# Editing a minibinder against tail completion protein gp17

The target was tail completion protein gp17, from Enterobacteriaceae.

Target sequence: MTEADIYLPLSGLAGGQVYPYVAPLSPDGNVSISPPWLVFSLPQENSADVFCGAAESMTTIQIDVYALTVDDARELRRLAIDALTTLGITEIRKYQDYEPDSRLYRSTFEASITW

Starting binder sequence: QSVRERARQKSDEEIAAFFSELLGASREEQKETLKKYLGVSDEEAEAYLSSPQAVQNLRIATEAVAQRPDDPELARNALNNIAAHLDREIALLQ

Here is the predicted structure of the unmutated complex.
């Protein structure tokens, strides 16, 4: 499971503003693009120890959506979850936050993919 | 005229060729490919490719398109993503 596998189903969301790990930054360290955008990451990969000989890998994915309103952020997260169902995501865990420095709403989810 | 606007004008065949040329490309080949298809200057392409984040994004988009070579919508979305990032890096050149 690679970043390309995750990017593929998400590619059309947020007007194409879909980035791995970090959105484009200016030299001062601030995000240089206008919302909305989506960031995805693969923060964790585990291999199961199974005696039947096949070690299954489990990748945790994390999606962070940034938008000017909470409704827009939540909707884009919903669309991202729907797009990723084709990968067989499980164990979906969501949270909602507000980033005061950027004045943006962030809608996040984590999920697991076995591959 | 922005790189995003130039990208929107590319045909599906041009976009497929762009990603085909990027697959496995060296940094110099990446630079020439950006100049050829997106009309950016040498300096603009170098600015983009000097960002490790931009190079990572370029690789990931190229790999995704390679997984589905018969999906012109994916390739177009990927090109638009790259073009938007290029516009941002070019804006930072002063």
């Amino acid at each position: 499971m690679t970043e390309a596998d995750i990017y593929l189903p998400l590619s059309g969301l947020a007007g194409g503003q879909v980035y791995p790990y970090v959105a484009p930054l200016s030299p001062d360290g601030n995000v240089s693009i206008s919302p909305p955008w989506l960031v995805f990451s693969l923060p964790q990969e585990n291999s199961a120890d199974v005696f039947c000989g096949a070690a299954e890998s489990m990748t945790t994915i994390q999606i962070d959506v940034y938008a000017l309103t909470v409704d827009d952020a939540r909707e884009l997260r919903r669309l991202a979850i729907d797009a990723l169902t084709t990968l067989g995501i499980t164990e979906i865990r969501k949270y909602q936050d507000y980033e005061p420095d950027s004045r943006l709403y962030r809608s996040t989810f984590e999920a697991s993919i076995t591959w | 005229q922005s790189v995003r606007e130039r990208a929107r004008q590319k045909s599906d065949e041009e976009i497929a060729a762009f990603f085909s040329e990027l697959l496995g490309a060296s940094r110099e080949e990446q630079k020439e490919t950006l100049k050829k298809y997106l009309g950016v200057s040498d300096e603009e392409a170098e600015a983009y490719l000097s960002s490790p984040q931009a190079v990572q994004n370029l690789r990931i988009a190229t790999e995704a398109v390679a997984q589905r070579p018969d999906d012109p919508e994916l390739a177009r979305n990927a090109l638009n993503n790259i073009a938007a990032h290029l516009d941002r890096e070019i804006a930072l050149l002063q």

All structures and binding outcomes described here were predicted by computation rather than measured.

## Variant 1

The binder received A64L, N77L and H85Y. On helix 5, A64 had touched target A4 and Y7; on helix 6, N77 had touched target S11 and G12, and H85 target P24. The variant was predicted to bind more weakly than the starting design. It could not be placed reliably, leaving its contacts unknown, but the bulkier side chains may have crowded the interface.

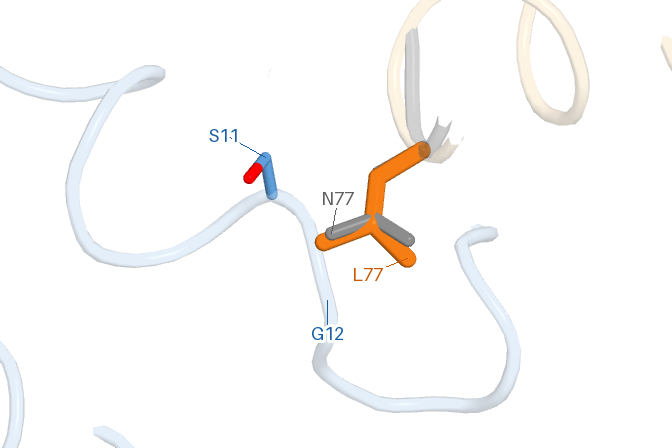
Binder edit N77L near target S11 and G12, overlaid on the earlier pose, with the old side chain gray, the new one orange and target residues blue. Each close-up shows one of several predicted models, with close polar atoms joined by dashes; only those that persist from model to model count as bonds in the text.

## Variant 2

E63Q changed a helix 5 residue that grazed target A4, and N77R replaced the asparagine beside target S11 and G12. The calculation disfavored the pair and gave no dependable arrangement. Arginine may have been too long for a site so near the target backbone.

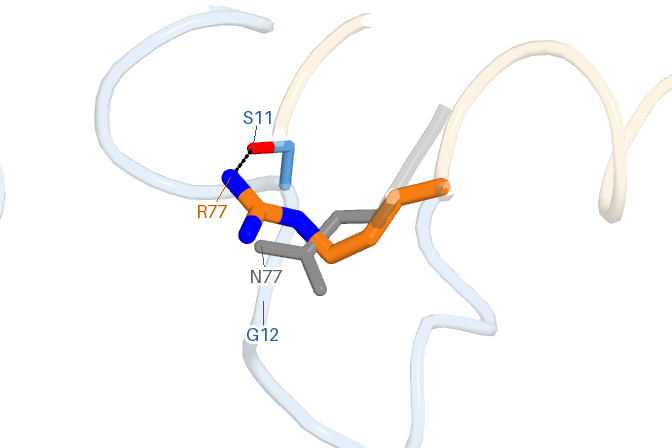
Binder edit N77R beside target S11 and G12.

## Variant 3

I60K replaced a helix 5 isoleucine lying against target E3, Y7 and P20. N77T and H85M changed the residues touching target S11 and G12, and P24, respectively. The combination was expected to reduce affinity. Its contacts were uncertain, but burying lysine's charge against tyrosine and proline rings was a plausible cost.

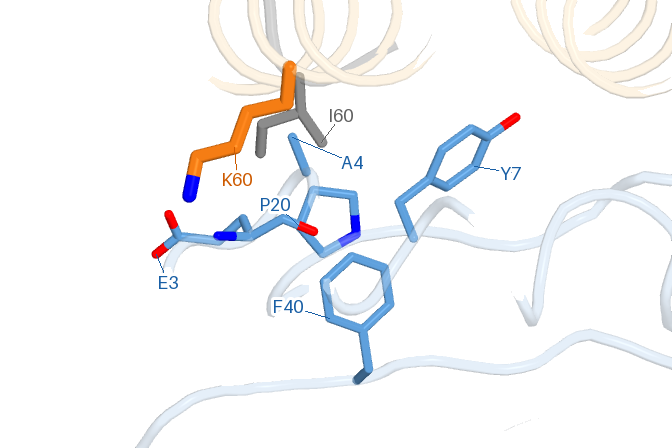
Binder edit I60K near target E3, Y7 and P20, overlaid on the earlier pose.

## Variant 4

E63G and N77D, near target A4 and S11 respectively, accompanied N81D. On helix 6, N81 had hydrogen-bonded to the backbone of target G16 and V18 and touched target Y19. Weaker binding was predicted, with no trustworthy placement. Aspartate lacks asparagine's side-chain hydrogen-bond donor and glycine tends to destabilize helices, so either change could have contributed.

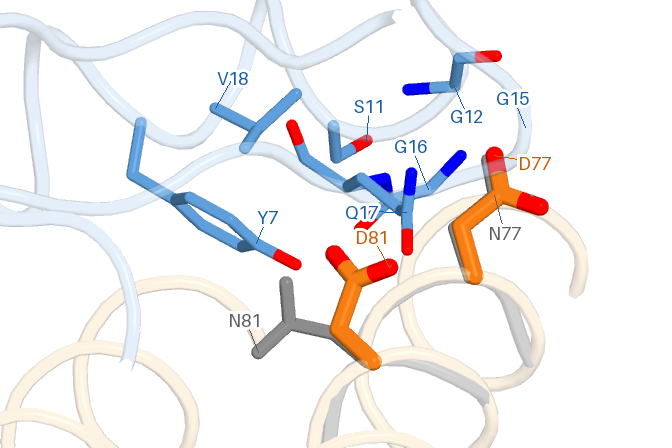
Binder edits N81D and N77D near target S11, G16 and V18, overlaid on the earlier pose.

## Variant 5

L74M, A78L and L92V all fell on helix 6. L74 had rested against target L8, A78 had brushed target Y7, and L92 had met target S26 and P27. This variant was disfavored by the calculation. Its geometry remained unresolved, though leucine might have needed more room than binder position 78 offered.

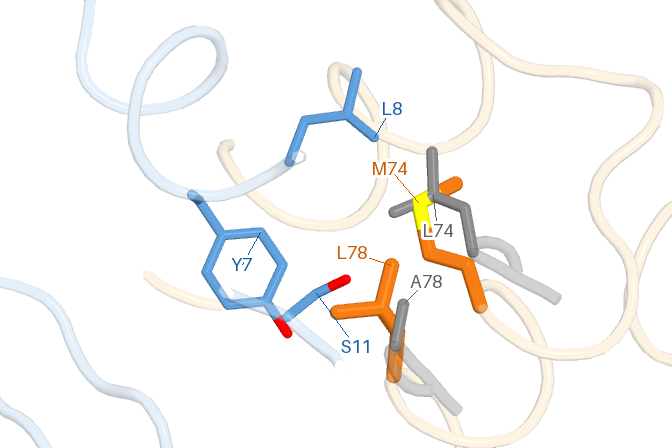
Binder edits L74M and A78L beside target Y7, L8 and S11.

## Variant 6

I60M and A78V changed two neighbors of target Y7, the first also touching target E3 and P20. The pair was expected to reduce affinity, and no reliable contacts emerged. Flexible methionine may have fitted poorly, or valine, which branches close to the backbone, may have strained helix 6.

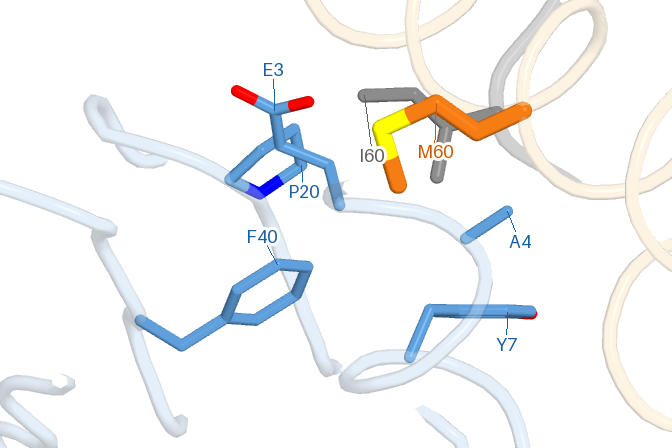
Binder edit I60M among target E3, Y7 and P20.

## Variant 7

A64V changed the alanine against target A4 and Y7, while Q67L replaced a helix 5 glutamine hydrogen-bonded to target D5. R88S replaced a helix 6 arginine that bonded to the backbone of target S32 and touched target I33. Predicted binding was essentially unchanged, so the starting design remained the running best.

V64 additionally reached target L8, S88 hydrogen-bonded to both backbone and side chain of target S32, and binder N81 gained a backbone hydrogen bond with target Y19. However, the bond to target D5 disappeared, binder I60 lost target E3 and Y7, and binder L92 lost target P27. Gains and losses may have cancelled.

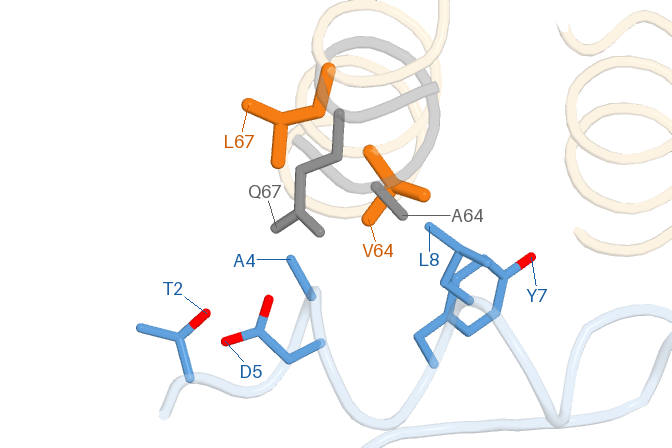
Binder edits A64V and Q67L beside target A4, D5, Y7 and L8.

## Variant 8

Q56R changed a helix 5 residue that skimmed target P20 and Y21. It came with A64G, against target A4 and Y7, and L92M, against target S26 and P27. The variant was predicted to bind more weakly and could not be positioned with confidence. Glycine may have cost both a packing methyl group and helix stability.

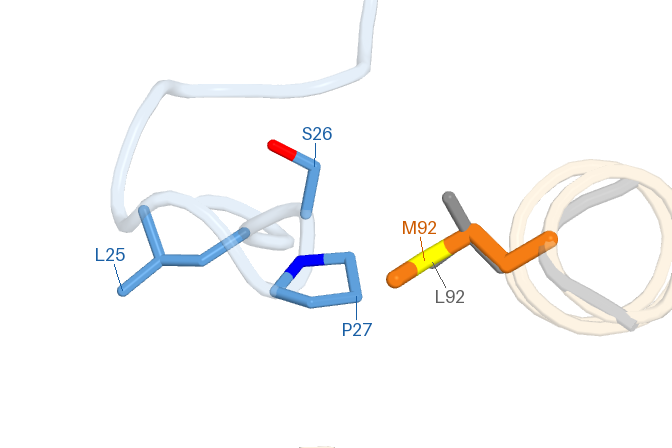
Binder edit L92M near target L25, S26 and P27, overlaid on the earlier pose.

## Variant 9

E63W replaced the glutamate grazing target A4, and L74K the leucine against target L8. The calculation disfavored these edits without settling on an arrangement. Exchanging a contact between two leucines for a charged group was one possible penalty, and tryptophan's bulk another.

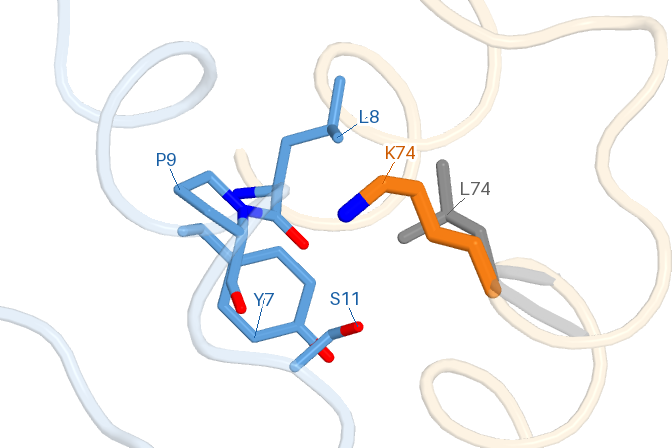
Binder edit L74K near target Y7, L8 and S11, overlaid on the earlier pose.

## Variant 10

Q53S and I60V shortened two helix 5 side chains. Q53 had touched target V22 and hydrogen-bonded to its backbone, while I60 had met target E3, Y7 and P20. The variant was predicted to bind more tightly and became the running best, carrying both edits forward.

V60 kept the same partners, whereas S53 made no consistent contact. The contacts therefore did not explain the gain, although smaller side chains may have let the helix sit more comfortably.

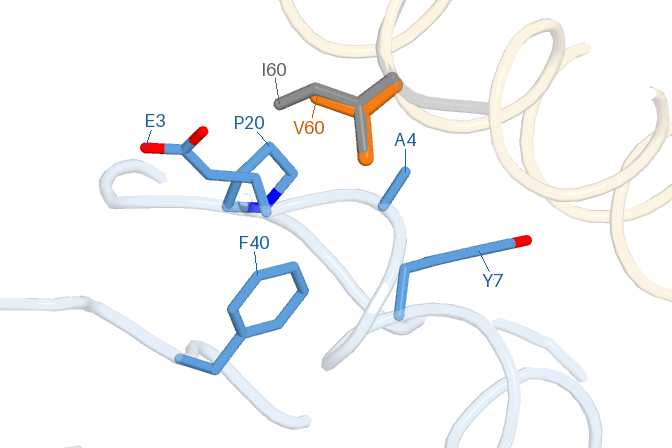
Binder edit I60V among target E3, Y7 and P20.

## Variant 11

Next came A64R, Q67R and L74Y. In the running best, A64 touched target A4, Y7 and L8, Q67 hydrogen-bonded to target D5, and L74 met target L8. The edits were expected to reduce affinity sharply. No dependable interface emerged, possibly because these large side chains could not fit together against the target helix.

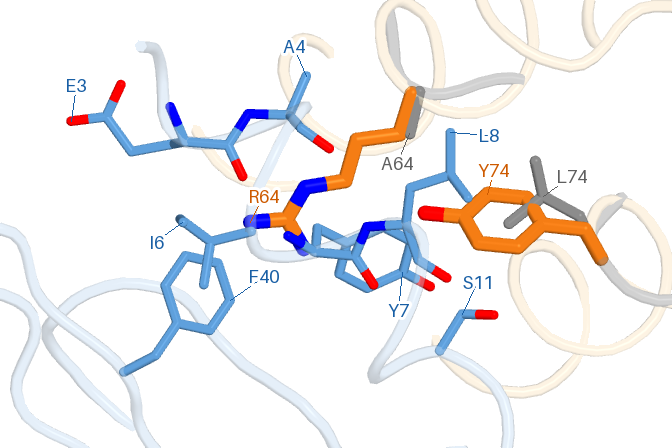
Binder edits A64R and L74Y near target A4, Y7 and L8, overlaid on the earlier pose.

## Variant 12

N57D changed a helix 5 residue touching target Y19 and P20, A78D one brushing target Y7, and R88E one against target S32. The calculation strongly disfavored the variant and left its placement uncertain. All three edits added negative charge, which this acidic target may have repelled.

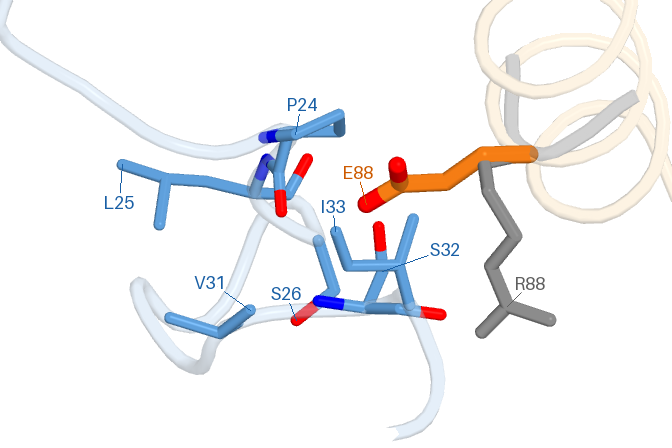
Binder edit R88E near target P24, S32 and I33, overlaid on the earlier pose.

## Variant 13

V60I restored isoleucine against target E3, Y7 and P20, while R88Y and L92Q changed the residues touching target S32 and P27, respectively. Much weaker binding was predicted, without reliable contacts to explain it. Since the starting design had accommodated isoleucine, the rigid tyrosine or polar glutamine may have contributed.

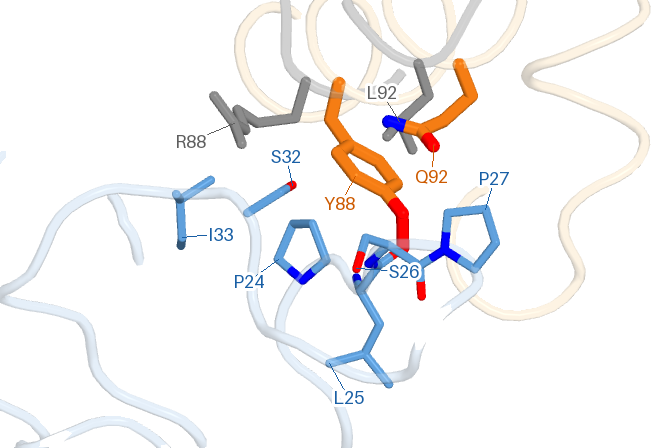
Binder edits R88Y and L92Q beside target P24, P27 and S32.

## Variant 14

Q56K and V60K introduced lysines one helical turn apart. Both old residues had touched target P20, and V60 also target E3 and Y7. The pair was expected to reduce affinity greatly, and the complex was poorly defined. As in variant 3, lysine at binder position 60 may have lost its surrounding water without enough compensation from target E3.

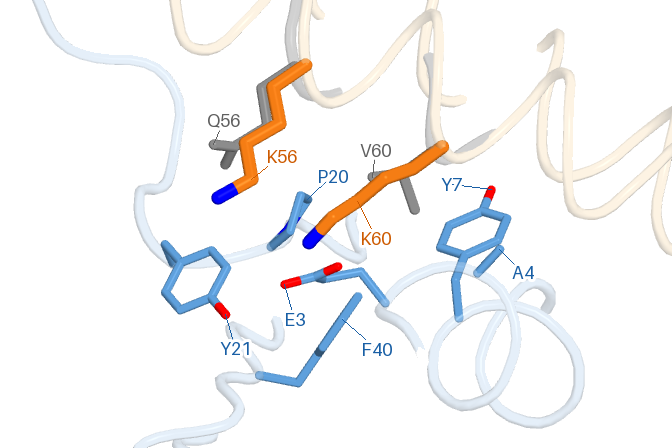
Binder edits V60K and Q56K near target Y7, P20 and Y21, overlaid on the earlier pose.

## Variant 15

R4E changed a helix 1 residue with no lasting target contact. H85F replaced the histidine against target P24, and L92V the leucine against target P27. The variant was predicted to bind far more tightly, and all three edits entered the running best.

F85 reached target Y19, A23 and P24, whereas E4 only grazed target S32 and V92 had no regular partner. Elsewhere, binder S53, Q56 and Q67 gained contacts with target V22, Y21 and L8, respectively, while binder A64, N77 and R88 lost those with target A4, S11 and S32. Phenylalanine's fit against a largely nonpolar patch was a plausible explanation, but no variant isolated it.

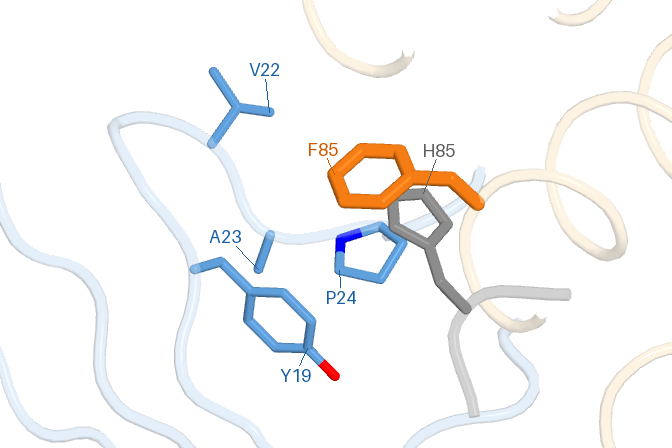
Binder edit H85F beside target Y19, A23 and P24.

## Variant 16

E4R restored arginine where glutamate had grazed target S32. A17S on helix 2 and L58Q on helix 5 changed residues without persistent target contacts. The calculation favored the variant, which became the running best.

R4 only brushed target S32 and I33, and binder S17 and Q58 still lacked partners, so contacts explained little. Better charge complementarity or a subtle shift in the binder's fold might have helped.

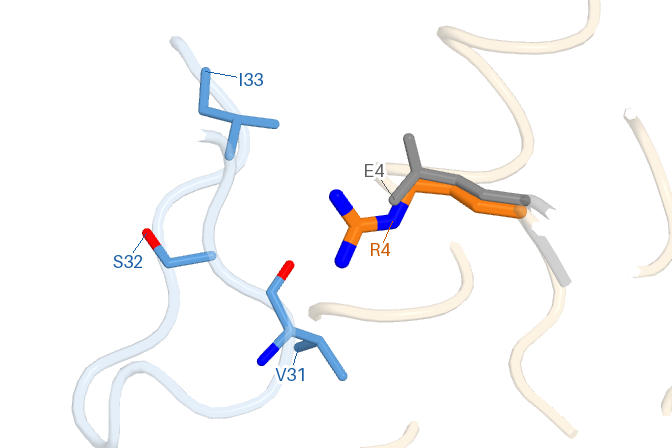
Binder edit E4R beside target V31, S32 and I33.

## The final design and what the predictions favored

Variant 16 was the overall best, carrying A17S, Q53S, L58Q, I60V, H85F and L92V. It had a confidently modelled interface and was predicted to bind far more tightly than the starting design.

Final binder sequence: QSVRERARQKSDEEIASFFSELLGASREEQKETLKKYLGVSDEEAEAYLSSPSAVQNQRVATEAVAQRPDDPELARNALNNIAAFLDREIAVLQ

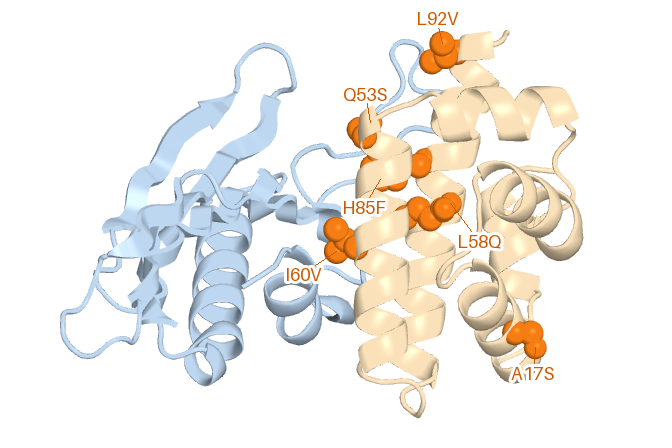
The final complex, with the target pale blue, the binder pale orange and side chains that differ from the start as orange spheres.

The predictions favored an interface carried by binder helices 5 and 6. Nonpolar V60, A64 and L74 covered the surface around target Y7, L8 and P20, while aromatic F85 met target Y19, A23 and P24. Neutral amides suited the target backbone: binder N77 hydrogen-bonded to target S11, and binder N81 to target G16 and V18. At the edge, binder R88 lay against target P24 and L25.

Disfavored combinations included those placing lysine at binder position 60 or 74, large residues or glycine at 64, larger residues than alanine at 78, replacements for N77 or N81, or several new acidic residues at the interface. Because edits always came in groups, each of these preferences remained an inference.